Biochemist: The target is 4a-hydroxytetrahydrobiopterin dehydratase from Pseudomonadota: MADLPPEGWQLQQKPLMLTRRFNFPGYAQTRKFLDDLAVLSERDGCYPDLNFGKTHVSVTIAAAGAELSAAESDFAAAANQLAGKIE

The starting nanobody, numbered sequentially along the chain, is: QVQLQESGGGLVQAGGSLRLSCATSTHISSFNFMAWFRQAPGKEREFVAVLNVEEDVGDYANSVKNRFTISRDNAKNTVYLQMNSLKPEDTAVYYCAAGNNLLLLTRRGKADNWGQGTQVTVSS

Here is the predicted structure of the unmutated complex.
């Protein structure tokens, strides 16, 4: 049985990665999310590809190995929690 | 080989303004991000501002927010840093940088390309 990706994330094969776009009401919320992601990245040593605008952040977590690791899935889930706390 | 060249530095009085330019040898769209860093004597190089090239949106270090603005002119392959309300603590060599991973660039200072730097001196 394959594990499901964290809620809201797309699992892409070839290359293997998790992707999600997060949307926010304005730039203040978008910047707060970027700051929170920076803290998470420093804590976990994981630096996903990020693309950001005034009201969105797109996050791409590429698998380092042949399968997604627990750490990679945990990062995606933690990003969901950070986004959920932003108003 | 991509080359970044800064210009526009100089001596300015506190409260004044200065605009830095960073000319690139290729289209700006060749990079995901363009950024400015600065290094004061005896200090480590620090992040100042980043531009998302595709979205044309900037983000800033807290110390310069609301005083500095990053922008670009695609036709001239040039990125700018408009610096207003300058303070003596803004005195530094300012570097232009380019990279493709936002947090590696802004939080770890890991860029694919660096300019040579331009000196900004703010007198009290």
């Amino acid at each position: 049985m394959a594990d499901l990706p964290p809620e809201g994330w797309q699992l892409q094969q070839k290359p293997l990665m998790l992707t999600r776009r997060f949307n926010f009401p304005g730039y203040a919320q978008t910047r707060k999310f970027l700051d929170d992601l920076a803290v998470l990245s420093e804590r976990d040593g994981c630096y996903p590809d990020l693309n950001f605008g005034k009201t969105h952040v797109s996050v791409t977590i590429a698998a380092a190995g042949a399968e997604l690791s627990a750490a990679e899935s945990d990062f995606a889930a933690a990003a969901n929690q950070l986004a959920g706390k932003i108003e | 080989q991509v080359q970044l060249q800064e210009s526009g530095g100089g001596l300015v009085q506190a409260g004044g303004s200065l605009r830095l330019s960073c000319a690139t040898s290729t289209h700006i769209s060749s990079f995901n991000f363009m950024a400015w860093f600065r290094q004061a004597p005896g200090k480590e190089r620090e992040f100042v501002a980043v531009l998302n090239v595709e979205e044309d949106v900037g983000d800033y270090a807290n110390s310069v927010k609301n005083r500095f603005t990053i922008s670009r002119d695609n036709a001239k392959n040039t990125v700018y840093l408009q610096m207003n309300s300058l303070k003596p603590e803004d005195t530094a060599v300012y570097y232009c940088a380019a990279g493709n991973n936002l947090l590696l660039l802004t939080r770890r200072g890991k860029a694919d390309n660096w300019g040579q730097g331009t000196q900004v001196t703010v007198s009290s």

Structural biologist: All the structures and outcomes here are computed predictions, and none has been verified by measurement.

Biochemist: How would you describe the impact of F33M+R108G on binding?

Structural biologist: Strongly negative, most likely. In the parent, our best design so far, CDR1's Phe33 rests against target Phe52, while CDR3's Arg108 lies against target Tyr47 and hydrogen-bonds to it. The variant removes both side chains and has no reliable placement, so neither change can be singled out.

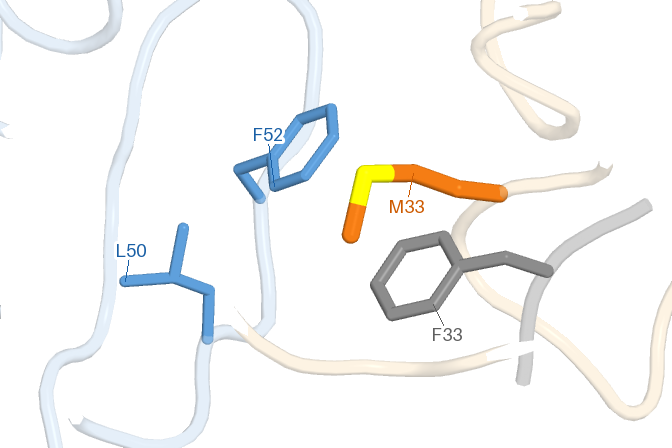
F33M near target Leu50 and Phe52, with the old side chain gray, the new one orange and target residues blue. Throughout, dashed lines are the polar contacts of just the one model drawn; a bond that most other predictions lack is treated as absent in the text.

Biochemist: Is N52I better, worse or the same as the parent?

Structural biologist: Far worse, by prediction. Binder Asn52, in CDR2, hydrogen-bonds to target Asn51 and the backbone of target Phe52. Isoleucine still touches Phe52 but can form neither bond, and binder Phe33 and Val57 lose hold of that residue. New polar contacts from CDR3 apparently don't compensate.

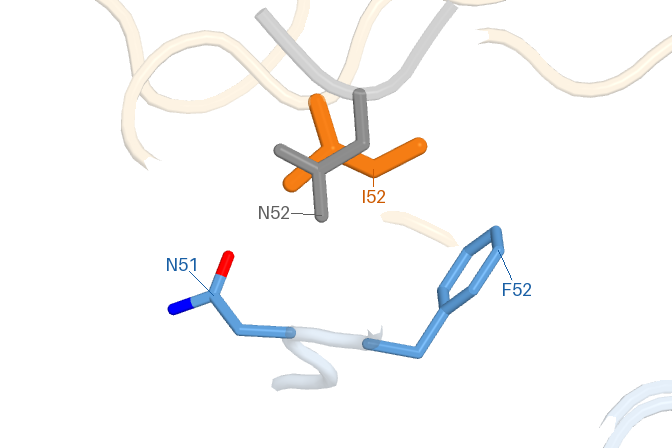
N52I beside target Asn51 and Phe52.

Biochemist: Is N52M+R108N predicted to be the better binder?

Structural biologist: No, predicted much worse. Methionine cannot reproduce binder Asn52's hydrogen bonds, and asparagine is much shorter than the arginine that reaches target Tyr47. Either could matter, but the model finds no dependable arrangement to inspect.

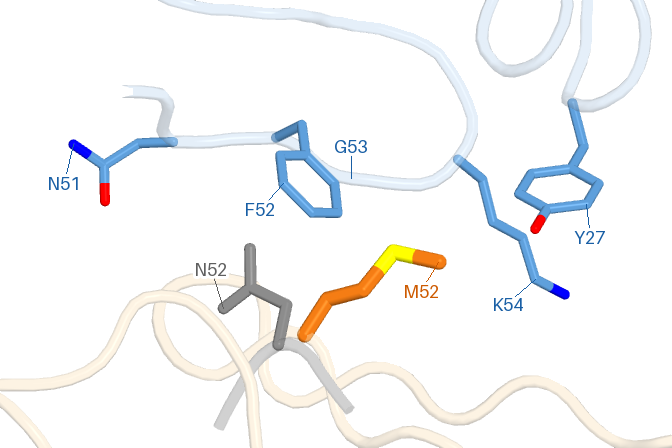
N52M with target Tyr27 and the stretch from Asn51 to Lys54.

Biochemist: Evaluate N52S+R108G against the parent.

Structural biologist: It probably outperforms it, and becomes the new parent. Binder Ser52 keeps the hydrogen bond to target Asn51 and the contact with Phe52, though not the backbone bond. Gly108 gives up its hold on target Tyr47. Meanwhile, binder Phe33 reaches target Asn51, Glu55 meets Phe52, and Arg107 forms a salt bridge with Glu42. Smaller residues may let the loops settle, but the credit belongs to the pair.

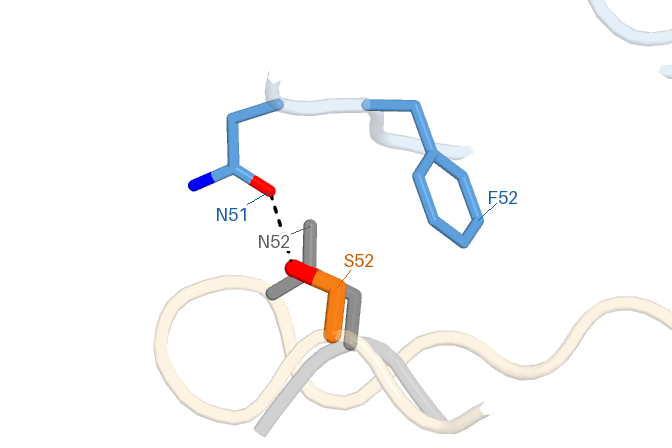
N52S beside target Asn51 and Phe52.

Biochemist: Does F33Y+N101G strengthen or weaken the complex?

Structural biologist: It is expected to weaken it greatly, leaving no trustworthy pose. Tyrosine adds a hydroxyl where binder Phe33 meets target Asn51 and Phe52. Glycine removes the CDR3 amide that hydrogen-bonds to the backbone of target Tyr47 and Pro48. Crowding and lost anchoring are both plausible causes.

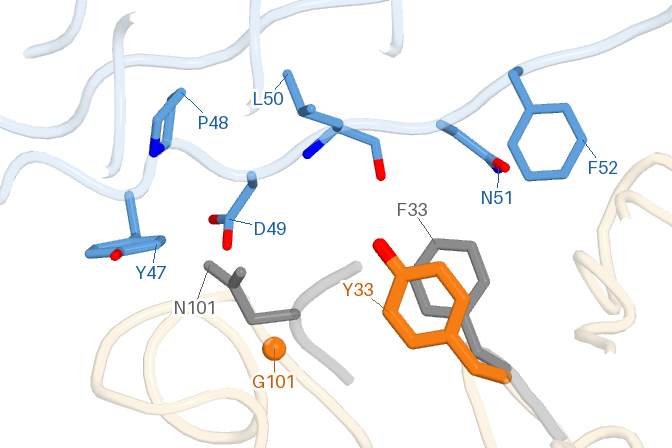
F33Y+N101G laid onto the parent's pose, with target Tyr47 through Phe52.

Biochemist: What impact does S52W+L104Q have?

Structural biologist: Very negative, most likely, and the model cannot place the binder with confidence. Tryptophan may be too bulky for serine's spot beside target Asn51 and Phe52. Glutamine also shares the suspicion, since it replaces the CDR3 leucine lying against target Tyr47.

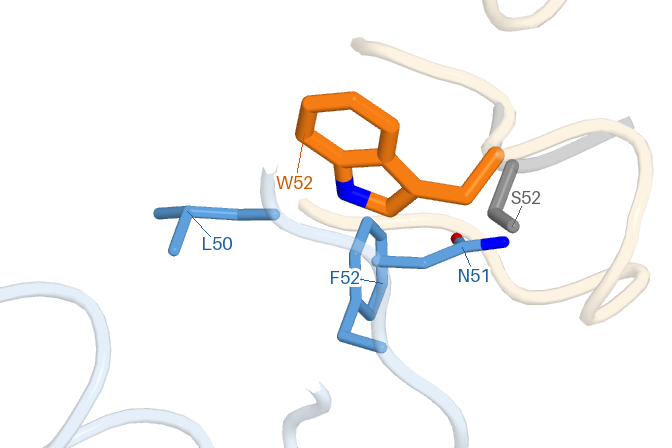
S52W laid onto the parent's pose, near target Leu50, Asn51 and Phe52.

Biochemist: Is E55L better, worse or the same?

Structural biologist: Worse, in the model. Glu55, in CDR2, lies along target Phe52, Gly53 and His56. Leucine touches Asn51 and Phe52 instead, leaving the other two. I infer that a purely nonpolar side chain is a poor match for this edge of the site.

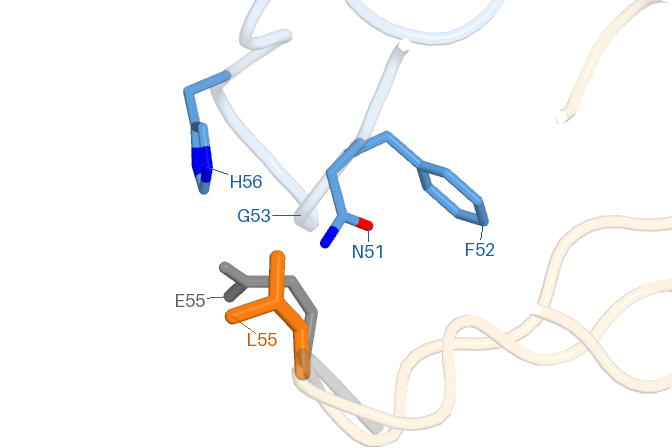
E55L among target Asn51, Phe52, Gly53 and His56.

Biochemist: Is G58T predicted to bind better?

Structural biologist: No, predicted far worse. The backbone of CDR2's Gly58 hydrogen-bonds to target Tyr27. With threonine that bond disappears and the binder shifts, losing the contact of its Asp59 with target Phe52 and the backbone bond from its Tyr60 to target Arg31, despite gains elsewhere. The loop may need glycine's compactness or conformational freedom.

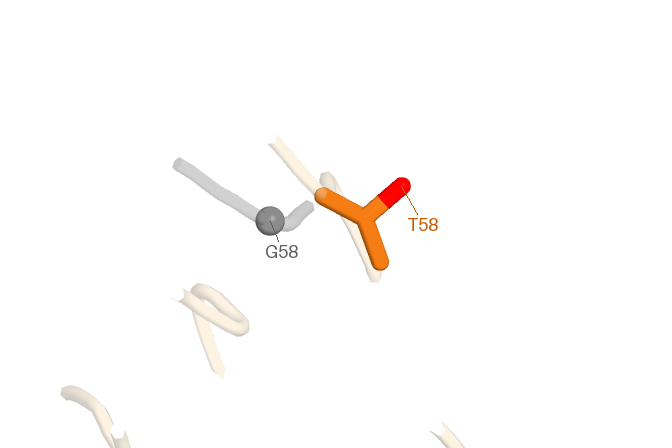
G58T, with no target residue close enough to be drawn.

Biochemist: How does E55S compare with the parent?

Structural biologist: It probably matches it, so we keep Glu55. Serine trades glutamate's broader contact for a hydrogen bond to the backbone of target Phe52. Binder Ser52 bonds to that backbone too, while Gly58 loses its bond to target Tyr27. Negative charge therefore seems dispensable at position 55.

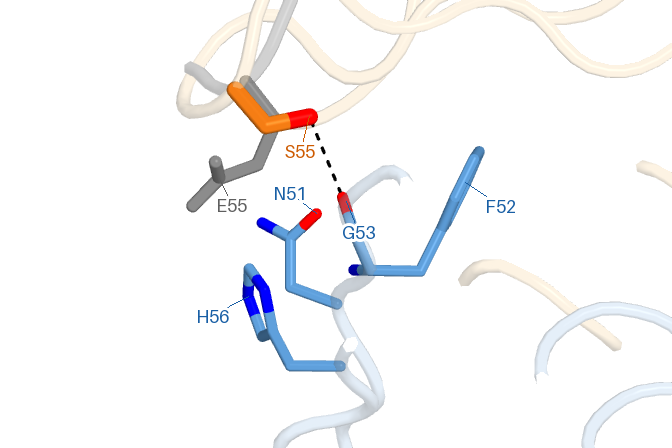
E55S near target Asn51, Phe52, Gly53 and His56.

Biochemist: Does E54D+E55G strengthen or weaken the complex?

Structural biologist: It weakens it sharply, by prediction. CDR2's Glu54 hydrogen-bonds to target Asn51, whereas aspartate, one carbon shorter, makes no lasting contact. Gly55 only grazes target Phe52 and Gly53. Binder Phe33 also loses target Asn51, and Gly58 loses Tyr27. Insufficient reach is plausible at either changed position.

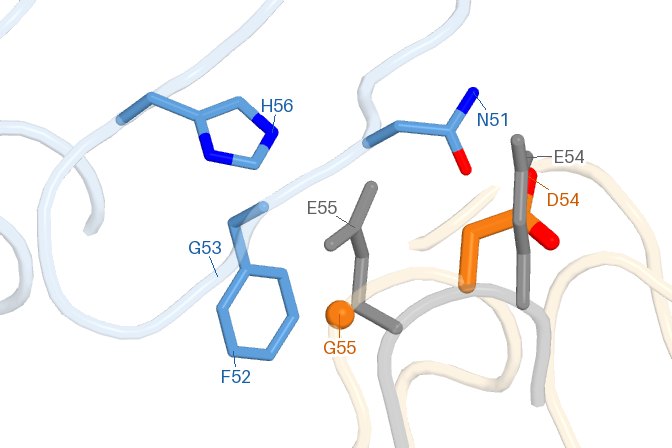
E54D+E55G near target Asn51, Phe52, Gly53 and His56.

Biochemist: How would you describe the impact of E54H?

Structural biologist: Strongly negative, most likely. This single change replaces the carboxylate bonded to target Asn51, and no convincing pose remains. Histidine can hydrogen-bond, but its ring presumably cannot reproduce glutamate's geometry.

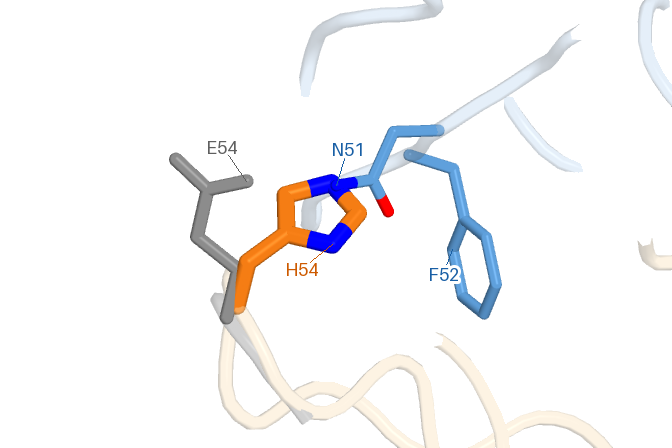
E54H laid onto the parent's pose, beside target Asn51 and Phe52.

Biochemist: And is E54I better, worse or the same?

Structural biologist: Predicted worse. Isoleucine merely brushes target Asn51 and cannot accept its hydrogen bond, which again suggests that glutamate's bond matters. The contacts don't explain why isoleucine costs less than histidine.

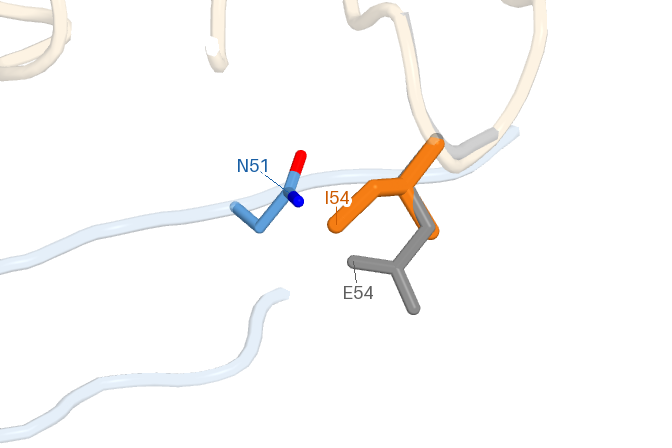
E54I beside target Asn51.

Biochemist: Is R107V predicted to be the better binder?

Structural biologist: Yes, predicted better, and it becomes the parent. CDR3's Arg107 touches target Ala38 and forms a salt bridge with Glu42. Valine gives up the bridge but nestles against Ala38, Glu42 and Tyr47. An exposed salt bridge often yields little, since water competes for both charges, so compact nonpolar contact may be worth more.

Elsewhere, binder Ser52 gains a bond to target Phe52's backbone, while bonds to target Tyr27, Arg31 and Pro48 are lost. Binder Asp59 now touches target Leu34 and sits near the like-charged Asp35.

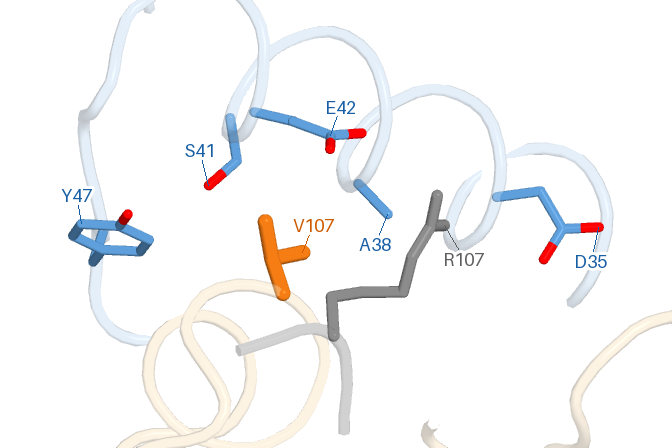
R107V among target Asp35, Ala38, Ser41, Glu42 and Tyr47.

Biochemist: Evaluate L103T+L104W against this parent.

Structural biologist: It probably underperforms by a wide margin, with no credible placement. CDR3's Leu103 fits among target Ala38, Ser41, Tyr47 and Leu50. Smaller, polar threonine may underfill that space, while tryptophan at binder position 104 may crowd Tyr47. The two effects can't be separated.

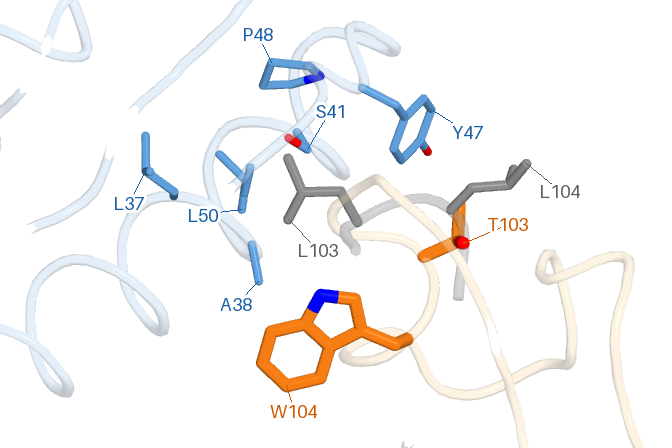
L103T+L104W near target Leu37, Ala38, Ser41, Tyr47, Pro48 and Leu50.

Biochemist: Does D59H+L104R strengthen or weaken the complex?

Structural biologist: It strengthens it in the model, so both changes carry forward. CDR2's Asp59 has a salt bridge with target Arg31 but lies close to negative Asp35. Histidine hydrogen-bonds to Asp35 and rests against Arg31, Leu34 and Phe52. Binder Arg104 touches target Tyr47, as leucine does. Turning repulsion into a hydrogen bond is an attractive explanation, though the pair doesn't isolate it.

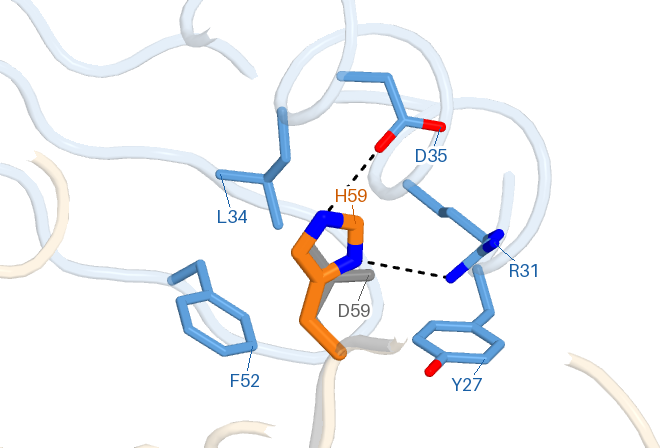
D59H among target Tyr27, Arg31, Leu34, Asp35 and Phe52.

Biochemist: What is the impact of V57I?

Structural biologist: Negligible, most likely, so valine stays. Either side chain at this CDR2 position contacts target Tyr27, Phe52, Gly53 and Lys54. The extra carbon seems to fit without finding a new partner.

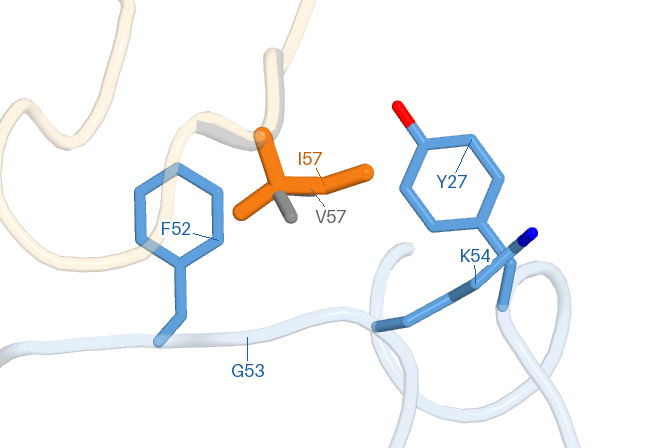
V57I against target Tyr27, Phe52, Gly53 and Lys54.

Biochemist: Is V50R+G108S better, worse or the same?

Structural biologist: Far worse by prediction, and the binding arrangement becomes uncertain. CDR2's Val50 only skims target Phe52, as CDR3's Gly108 does target Tyr47, so lost contacts explain little. A long, charged arginine may fit badly beside Phe52, but serine could also disturb its loop.

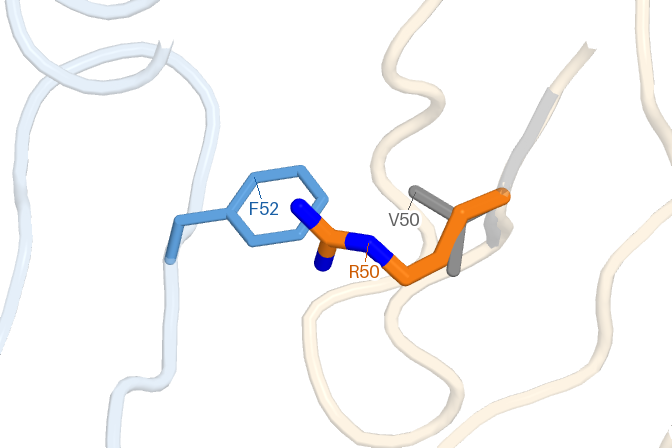
V50R laid onto the parent's pose, near target Phe52.

Biochemist: Is E54Q+G58K predicted to bind better?

Structural biologist: No, predicted much worse. Binder Lys58 preserves the backbone bond to target Tyr27, but Gln54, despite matching glutamate's length, loses the bond to target Asn51. Binder Ser52 loses its bonds to target Asn51 and Phe52, and Phe33 also leaves Asn51. Either change could be unsettling this cluster.

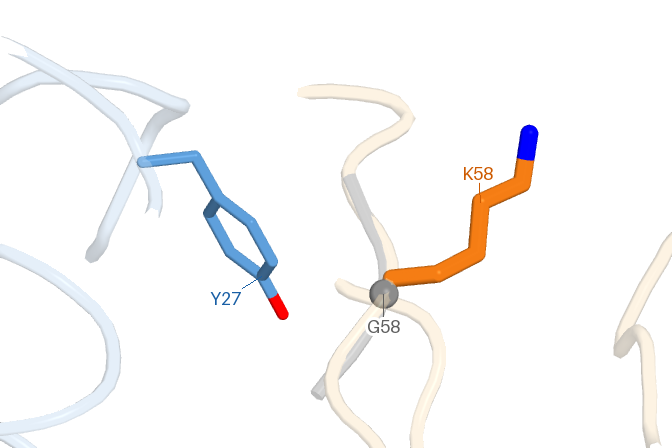
G58K beside target Tyr27.

Biochemist: How does H59D+V107R compare with the parent?

Structural biologist: It probably falls far short. Restoring these starting residues brings back salt bridges with target Arg31 and Glu42, and a hydrogen bond to Tyr27. However, binder position 59 loses target Leu34 and Asp35, position 107 loses Tyr47, and Leu103 loses Ser41. Binder Arg104 is still present, so it apparently cannot sustain the gains alone.

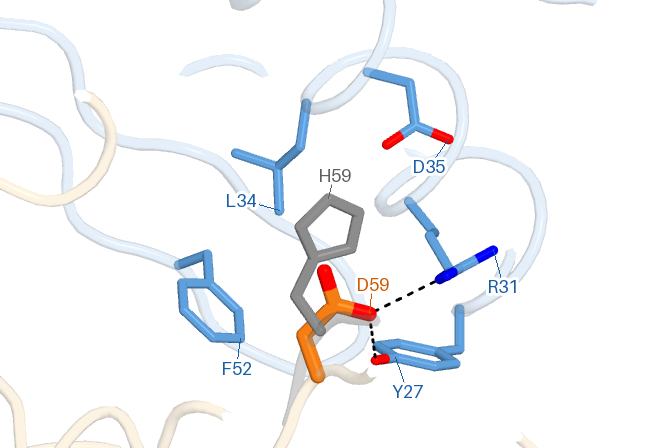
H59D among target Tyr27, Arg31, Leu34, Asp35 and Phe52.

Biochemist: Which design is best overall?

Structural biologist: The one carrying N52S+D59H+L104R+R107V+R108G, which has a confidently modelled interface and is predicted to bind far better than the start.

Its sequence is: QVQLQESGGGLVQAGGSLRLSCATSTHISSFNFMAWFRQAPGKEREFVAVLSVEEDVGHYANSVKNRFTISRDNAKNTVYLQMNSLKPEDTAVYYCAAGNNLLRLTVGGKADNWGQGTQVTVSS

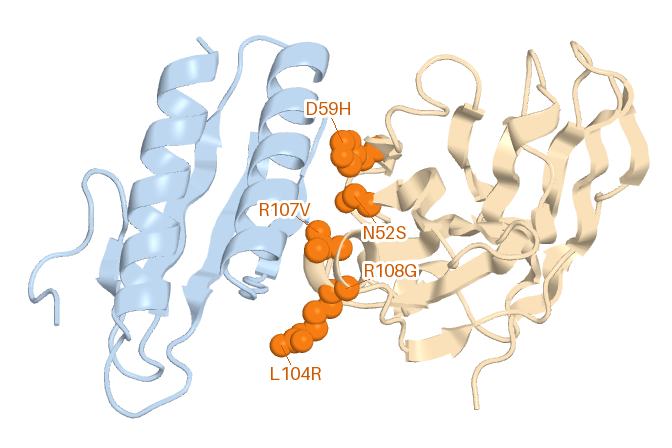
The final complex, with the target pale blue, the binder pale orange and side chains that differ from the start as orange spheres.

Biochemist: So what does this target want from a binder?

Structural biologist: Around target Asn51 and Phe52, the predictions favor a small polar residue at binder position 52 and glutamate at 54, supplying hydrogen bonds. Binder Phe33, Leu102 and valine or isoleucine at 57 provide nonpolar contact with Phe52, while position 55 accepts glutamate or serine. They also favor glycine at 58, by target Tyr27, and histidine at 59, between target Arg31 and Asp35.

In CDR3, the favored design has Leu103 and Val107 against target Ala38 and Tyr47, with Asn101 hydrogen-bonding to Tyr47's backbone and Asp49. Arg104 and Gly108 come with improved variants, but their individual worth is unresolved, and support for Phe33 and the other unchanged CDR3 residues rests on contacts or paired changes.

The predictions argue against large nonpolar side chains at binder position 52, leucine at 55, and replacing Glu54 or Gly58. They also discourage keeping a salt bridge for its own sake, since close-fitting, uncharged side chains at 59 and 107 fare better together than the charged originals.